A phenylalanine side chain projects from a helix of the HTH-type transcriptional repressor RspR, offering a nonpolar surface in a site otherwise rich in charged residues. RspR is our target, and the binder is a helical miniprotein of 66 residues.

Target sequence: MEIQELQKRDNLSEKAYIAIKEMILSGRLKQGEAISINSMTEILGISRTPITNACQKLEFEKFLTIVPKQGVIVNSITIDDARELYELRAAIESYSAKRAFDNIKQSDIEILKESLKIQRKYVECGNVYEFMKEDTNFHKFLLSKYNNTQFFSVINTLYDRAFMASLKSGEKSKRLYNNLKEHENIIEALEKKDKDAFVEAVEINILNGFINLTGNYQFK

Starting binder: MTREERLEKLYEEFKEFARERFSPDEVISYLYEFYPGGALPALTVLIQKGYEDSELAKEIRRFLAD

In silico complex, binder last:
């Protein structure tokens, strides 16, 4: 991560939050790993106060646990946690897809196609991390086409936690190619103006994401 | 202007737009999504916050279409 990109402003708390969250979601800080505040000041080049403020926000968002006088521990995701996250995603995203269908314009479909091109490049070069980020962007964009602020409030951190579950499970190349095909099916249903196929394709994609986690069982 | 330079300009525009309109806590989260996620997460935020028809959202759509 390029911390220097964030140093143009005097909002060090933002810099610390972004950097620490990226270290968690990239796996540079492993789930279950402990790190002291002093170590973070050395890594980030940021003083203790902004780092502490960032960690409080991340603790509220359930990415880490602050251990007084010792630092922080990166939270772990269990298989049961992952199941509940994916079930909630399926419920919200499938309903949202149904309600959003008539509001999805051709210009939106072109944005989804551009996202798929980016995803394909990452799969082909083996960049699992960047693929997973663009996968999240794809799903969040679809969710935005049904503008329900309560859905967005509830599910906003769930995408990051689902990302952590995928990272922990050790996403495999075969799943990435299958995920691309599933996204293609979503776009095809939109182009054919087939609402039932679109909603089904969205649900299948999410459920296959969880089924894939159970096959990659690395939650020790 | 390179594509990377255009993206940096959009990031700064989004940052200013967000700081004027959203709470500090929201801004931190939204800036995380832009960096390193790019222009698509920013468009998503603008749509969700009711700014889909803003000039910034239109600019981001043009960038994404290139």
């Amino acid at each position: 991560m390029e911390i220097q990109e964030l140093q143009k402003r005097d909002n060090l708390s933002e810099k610390a939050y972004i950097a620490i969250k990226e270290m968690i979601l990239s796996g540079r800080l492993k789930q279950g790993e402990a790190i002291s505040i002093n170590s973070m000041t050395e890594i980030l080049g940021i003083s203790r106060t902004p780092i502490t403020n960032a960690c409080q926000k991340l603790e509220f968002e359930k990415f880490l646990t602050i251990v007084p006088k010792q630092g922080v521990i990166v939270n772990s995701i269990t298989i049961d946690d992952a199941r509940e996250l994916y079930e909630l995603r399926a419920a919200i995203e499938s309903y949202s897809a149904k309600r959003a269908f008539d509001n999805i314009k051709q210009s939106d479909i072109e944005i989804l196609k551009e996202s798929l091109k980016i995803q394909r490049k990452y799969v082909e070069c083996g960049n699992v991390y960047e693929f997973m980020k663009e996968d999240t962007n794809f799903h969040k964009f679809l969710l935005s086409k049904y503008n329900n602020t309560q859905f967005f409030s509830v599910i906003n951190t769930l995408y990051d936690r689902a990302f952590m579950a995928s990272l922990k499970s050790g996403e495999k190349s075969k799943r990435l190619y299958n995920n691309l095909k599933e996204h293609e099916n979503i776009i095809e249903a939109l182009e054919k103006k087939d609402k039932d196929a679109f909603v089904e394709a969205v649900e299948i994609n999410i459920l296959n994401g969880f089924i894939n986690l159970t096959g990659n069982y690395q939650f020790k | 202007m390179t594509r990377e330079e255009r993206l940096e300009k959009l990031y700064e525009e989004f940052k200013e737009f967000a700081r004027e309109r959203f709470s500090p806590d929201e801004v931190i989260s939204y800036l995380y999504e832009f960096y390193p996620g790019g222009a698509l997460p920013a468009l998503t935020v603008l749509i969700q916050k009711g700014y889909e028809d803003s000039e910034l959202a239109k600019e981001i759509r043009r960038f994404l279409a290139d």

All structures and effects here come from comparing computed models, and none is measured.

At the start, binder helix 2 lies against target Glu14, Tyr17, Ile18 and Lys57, while helix 3 covers that phenylalanine, Phe141. Each mutant is made from the best design so far, called the parent, and is compared with it.

The first mutant combines I28Y and Y32V in helix 2. Ile28 rests against target Glu14, Tyr17 and Lys57, while Tyr32 spans Tyr17, Ile18, Lys21, Glu22 and Leu25 and hydrogen-bonds to Glu22. Predicted binding is reduced. Tyr28 keeps only Glu14, Val32 keeps only Ile18, and binder Arg19 loses its salt bridge. Poorer coverage is the likely cause, though neither mutation can be singled out.

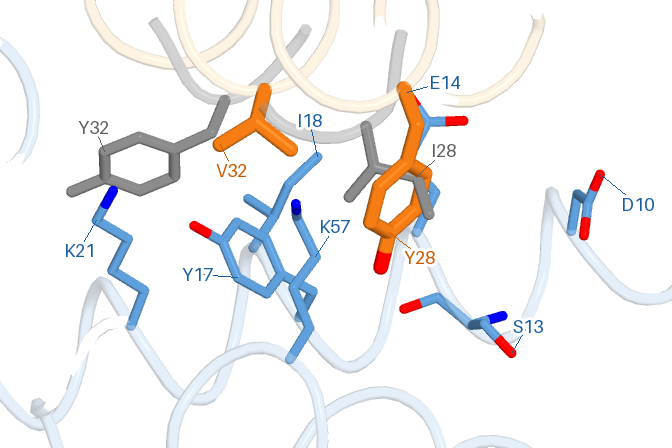
Y32V and I28Y, with old side chains in gray and new ones in orange, beside target residues in blue, including Glu14, Tyr17 and Ile18. Dashes in these pictures mark polar contacts in a single prediction; the text goes by what most predictions agree on, which may be fewer bonds.

R19V and D25H replace charged residues in helices 1 and 2. Arg19 forms a salt bridge with target Glu14, and Asp25 forms one with Lys57, along with a backbone hydrogen bond. The pair is predicted to be strongly deleterious. The binder can no longer be placed reliably, suggesting that one or both ion pairs help position it.

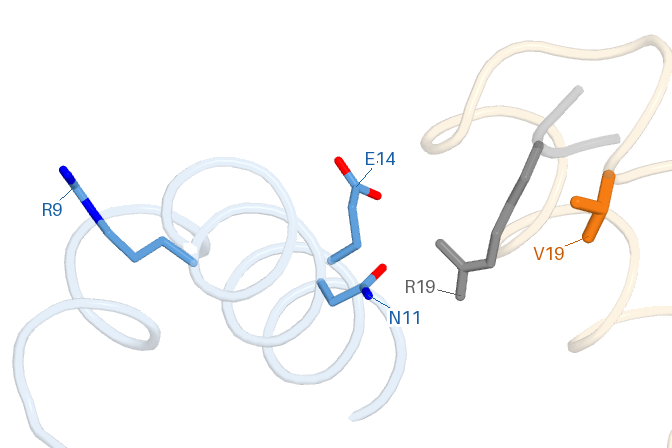
R19V beside target Arg9, Asn11 and Glu14.

I47V shortens a helix 3 residue that touches target Phe141 and Ser144. Predicted binding is essentially unchanged, and the parent stays. Valine keeps only Ser144, while binder Leu43 picks up target Ile111, which may compensate.

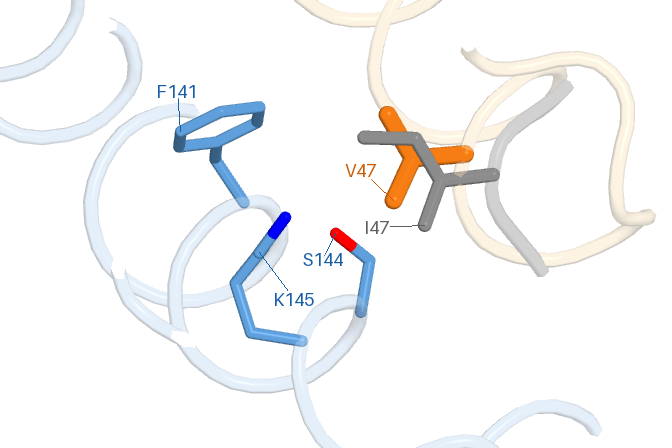
I47V with target Phe141, Ser144 and Lys145.

Next, D25V removes the partner of target Lys57, and L43Y enlarges a helix 3 leucine lying on Phe141. This is expected to reduce affinity greatly. No dependable binding geometry emerges; the missing charge, crowding by the tyrosine, or both could be responsible.

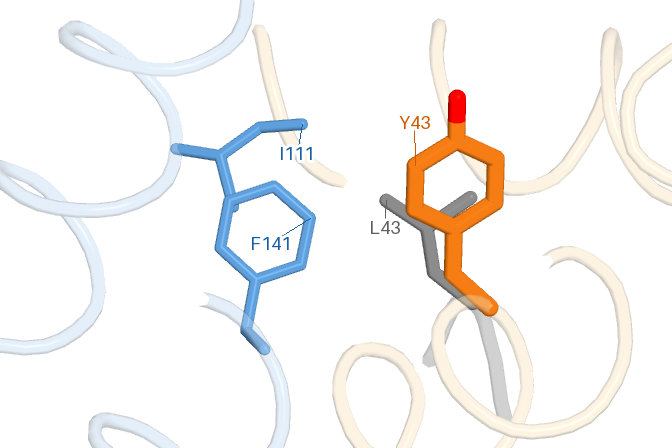
L43Y with target Ile111 and Phe141.

L31H alters a helix 2 leucine that only grazes target Glu14 and Ile18. Predicted binding is sharply reduced, and the binder's placement becomes uncertain. Such light contacts do not explain the result. Perhaps leucine supports the binder's own fold in a way the more polar histidine cannot.

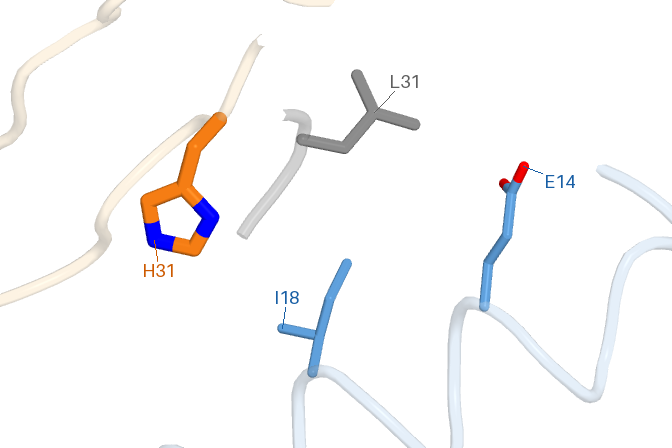
L31H, overlaid on the parent's pose, near target Glu14 and Ile18.

E33G and E52P replace glutamates in helix 2 and a loop, which pair with target Lys140 and Lys145 respectively. The combination is predicted to be highly deleterious, with no reliable docked arrangement. Besides removing charges, these mutations may disturb the backbone, since glycine loosens helices and proline restricts loops.

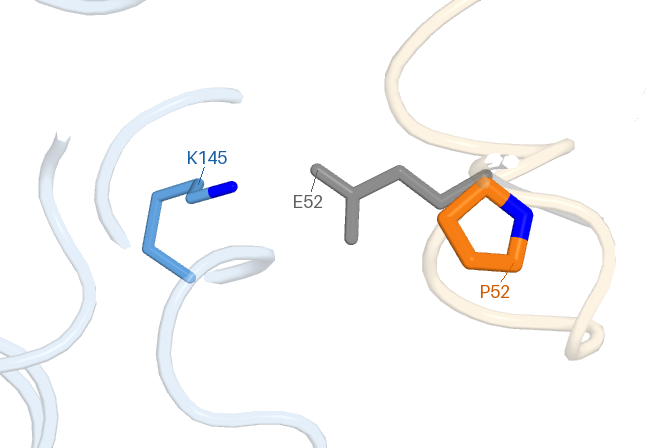
E52P, overlaid on the parent's pose, near target Lys145.

Y32F removes the hydroxyl that bonds to target Glu22, and its companion Q48N shortens a helix 3 residue touching Ser144 and Phe152. Predicted binding is greatly reduced. Phe32 retains its other neighbours but loses Glu22, and Asn48 loses Ser144, so both helices may be seated less well.

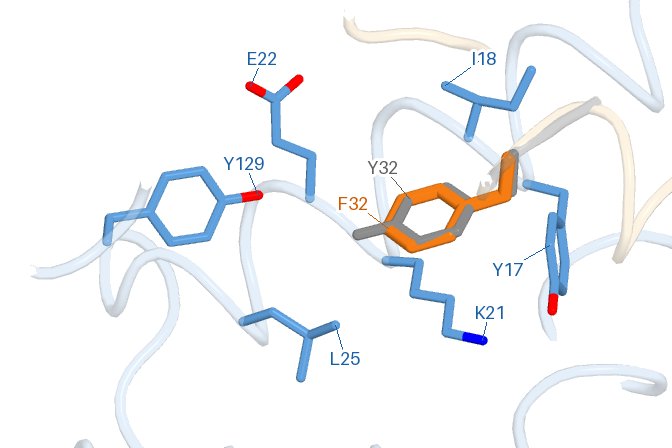
Y32F in the double mutant, with target Tyr17, Lys21, Glu22 and Leu25.

Y32F alone now isolates that hydroxyl and its bond to target Glu22. The mutation is predicted to be deleterious, though less so than the pair. The ring preserves its packing, so the hydrogen bond probably matters in this parent. The comparison also suggests that Q48N added to the previous loss.

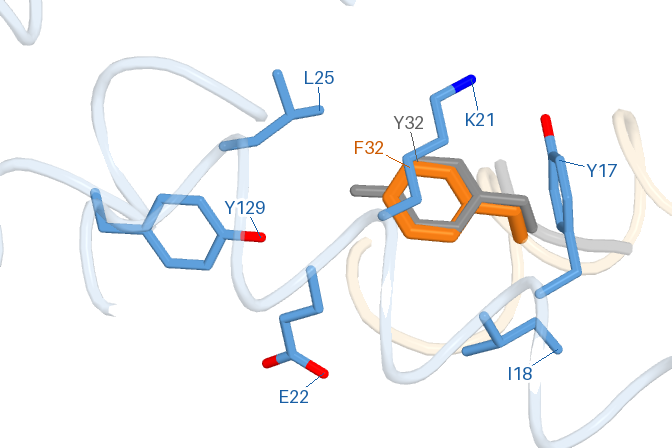
Y32F alone, with target Tyr17, Ile18, Lys21, Glu22 and Leu25.

A65L enlarges a helix 4 alanine that has no consistent contact with the target. Predicted binding is improved, and this mutant becomes the parent. Leu65 reaches target Glu110 and Ile111, probably extending the buried nonpolar surface to a patch that a methyl group cannot cover.

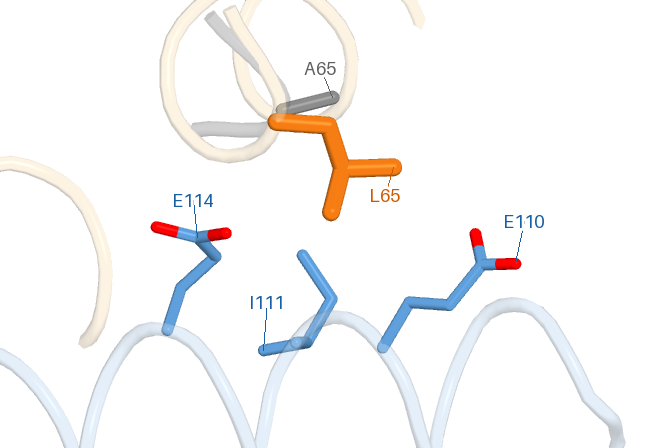
A65L with target Glu110, Ile111 and Glu114.

S29D changes a helix 2 serine hydrogen-bonded to target Lys57, while A42G changes a helix 3 alanine with no regular target partner. Together they are predicted to be neutral and are not kept. Asp29 forms a salt bridge with Lys57 but also approaches target Glu61, so attraction and repulsion may cancel.

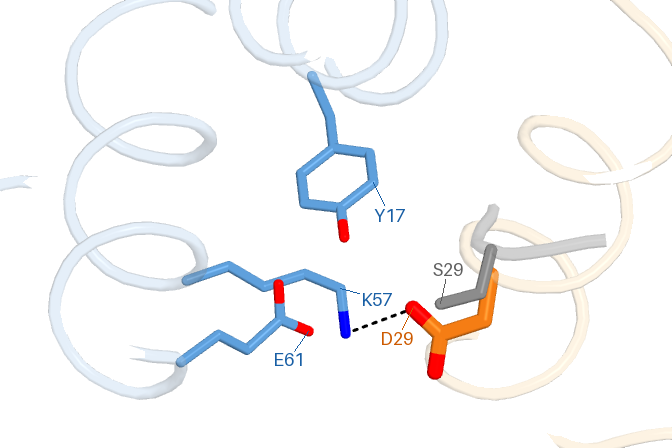
S29D with target Tyr17, Lys57 and Glu61.

S29N replaces the same Lys57 partner, and L65A withdraws the leucine from target Glu110 and Ile111. This mutant is expected to reduce affinity. Asn29 hydrogen-bonds to target Tyr17 and Lys57, but Ala65 falls out of contact and binder Tyr32 loses its bond to Glu22. Given the effect of A65L alone, the reversion is the likelier cause.

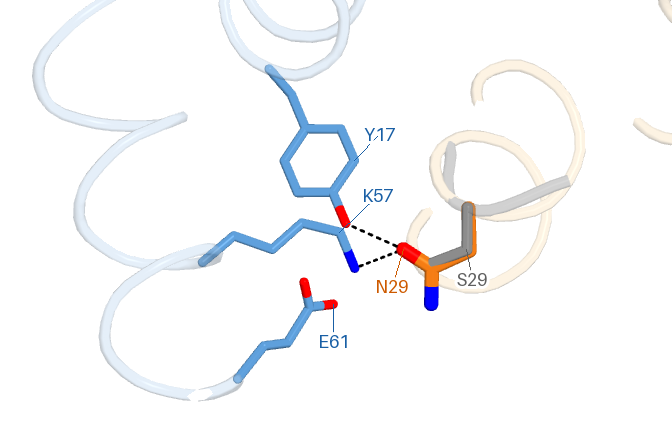
S29N with target Tyr17, Lys57 and Glu61.

E16G alters a helix 1 residue outside the interface, and R61K alters a helix 4 arginine that pairs with target Asp108 near the like-charged Lys145. Predicted binding is about the same, and the parent is retained. Lys61 merely brushes target Ile111. Losing a repulsion may offset losing the salt bridge.

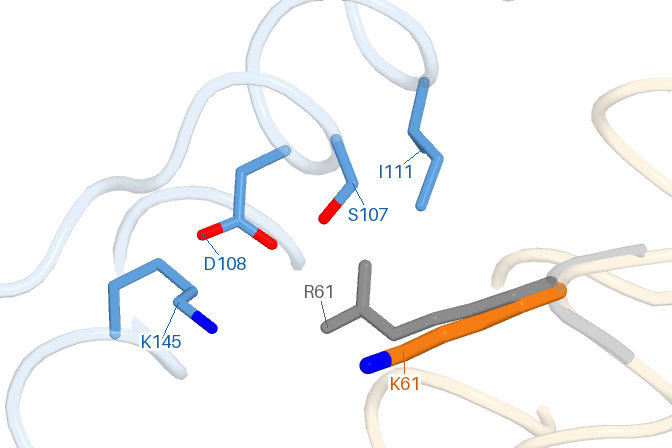
R61K with target Ser107, Asp108, Ile111 and Lys145.

E16K reverses the charge at that helix 1 position, while Y32F again removes the hydroxyl bonded to target Glu22. The pair is predicted to be neutral and is not carried forward. Phe32 keeps the ring contacts, and Lys16 finds no lasting partner. The contacts do not explain the difference from Y32F alone; either Lys16 or the Leu65 now present might cushion the loss.

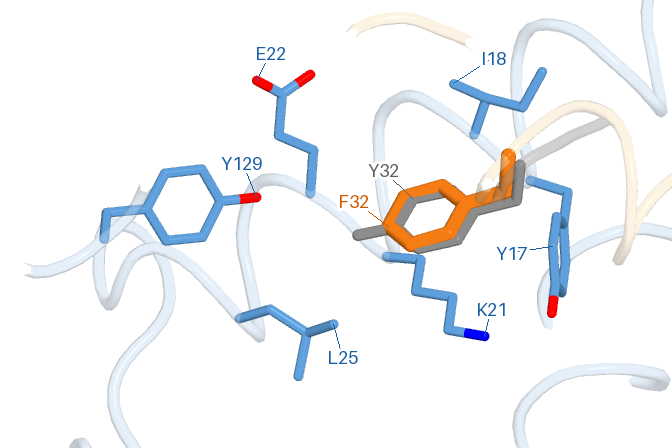
Y32F with target Ile18, Lys21, Glu22 and Leu25.

I47V returns in the Leu65 parent, trimming the side chain on target Phe141 and Ser144. Predicted binding is again unchanged, and isoleucine stays. As before, Val47 loses Phe141 while binder Leu43 gains target Ile111, suggesting that the extra methyl group is dispensable.

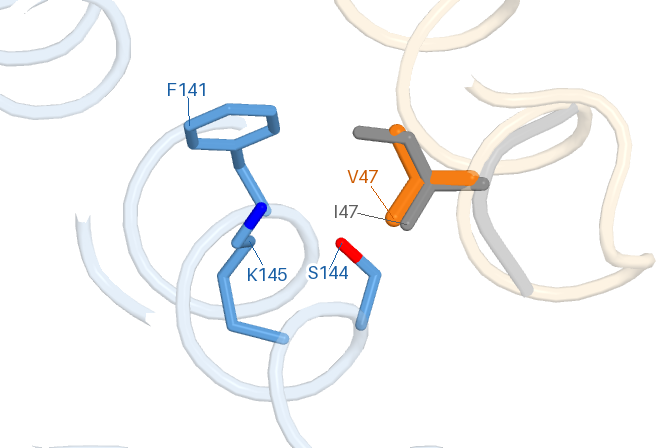
I47V in the Leu65 parent, with target Phe141, Ser144 and Lys145.

E33R reverses the charge of the helix 2 glutamate paired with target Lys140. The mutation is expected to reduce affinity. Arg33 finds a salt bridge with target Asp160 but sits near Lys21 and Lys140, whose repulsion probably outweighs it. A charge has to suit its whole neighbourhood.

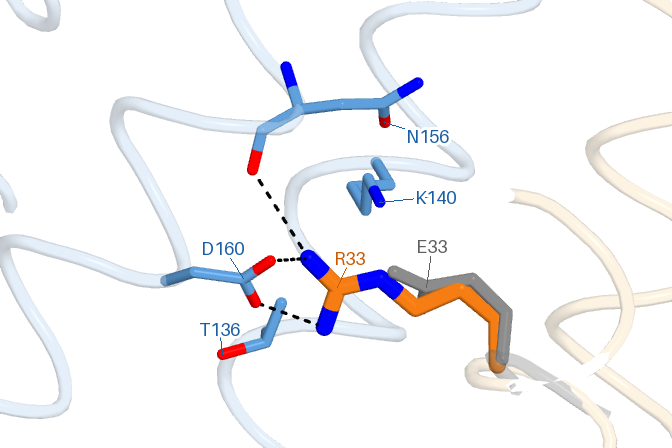
E33R with target Lys140, Asn156 and Asp160.

P36R replaces a helix 2 proline touching target Lys133, and L40F replaces a helix 3 leucine touching Asn137 and Phe141. The pair is expected to enhance affinity and gives the new parent. Arg36 forms a salt bridge with target Glu22, a hydrogen bond with Tyr129 and a backbone hydrogen bond with Lys133, and lies along Leu25, Lys133 and Phe163. Phe40 keeps the leucine's partners and adds target Ile111, Ser115, Glu134 and Phe138. Both plausibly fill unused space, but their contributions cannot be separated.

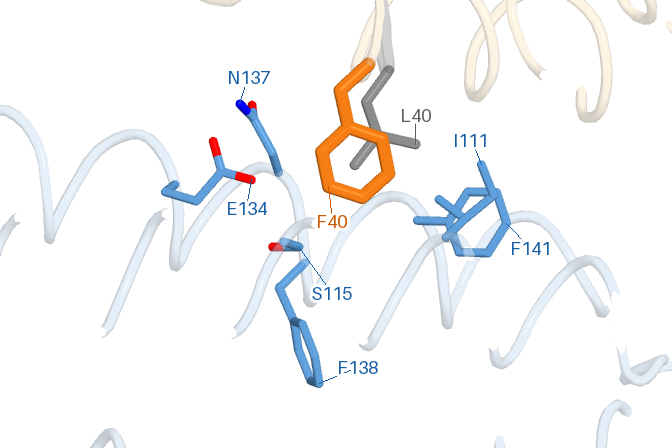
L40F among target Ile111, Ser115, Glu134, Asn137, Phe138 and Phe141.

P41A and Q48S shrink helix 3 residues, the proline resting on target Asn137 and the glutamine on Ser144 and Phe152. Predicted binding is severely reduced, and the model cannot settle on a trustworthy complex. Both mutants that shorten Gln48 fare badly, hinting that its reach matters, although proline may also shape the start of the helix.

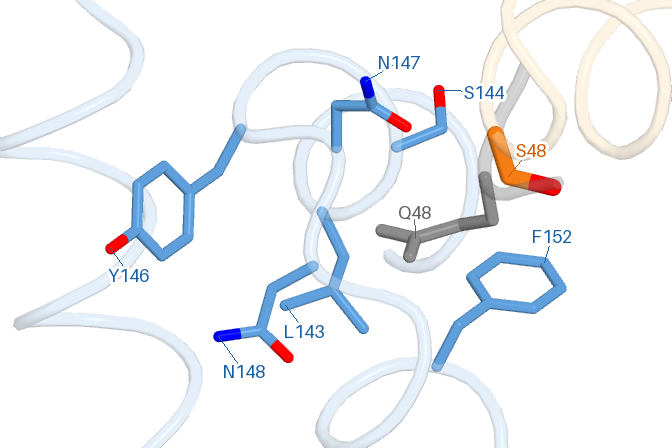
Q48S with target residues including Ser144, Asn147 and Phe152.

The best design overall carries P36R, L40F and A65L, and its predicted binding is greatly improved over the start, with a confidently modelled interface.

Final binder: MTREERLEKLYEEFKEFARERFSPDEVISYLYEFYRGGAFPALTVLIQKGYEDSELAKEIRRFLLD

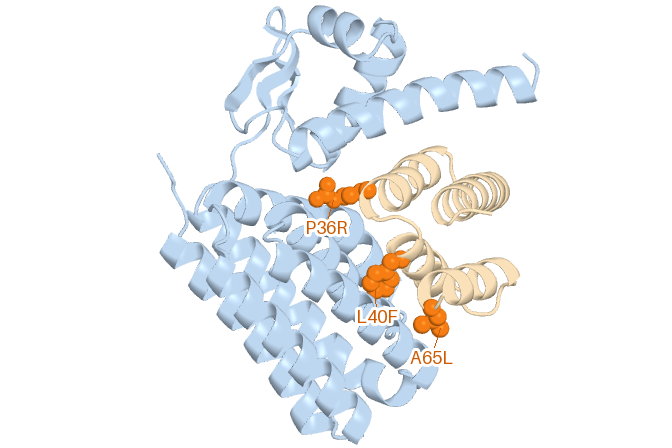
The final complex, with the target in pale blue, the binder in pale orange and the mutated side chains as orange spheres.

What does RspR want from a binder? The predictions favor broad nonpolar coverage around target Phe141 and Ile111, with leucine at binder position 65 and an aromatic ring at 40, the latter tested only together with an arginine at 36 that reaches target Glu22. They favor a ring at 32 over target Ile18 and Leu25, preferably tyrosine, although the value of its hydroxyl depends on context. They also favor matched charges: binder Glu33 against target Lys140 and, on the evidence of double mutants, binder Arg19, Asp25 and Glu52 against target Glu14, Lys57 and Lys145 respectively.

Binder positions 29, 47 and 61 appear to tolerate modest changes. The predictions argue against arginine at 33, histidine in place of Leu31, and combinations that shorten Gln48 or strip away those matched charges.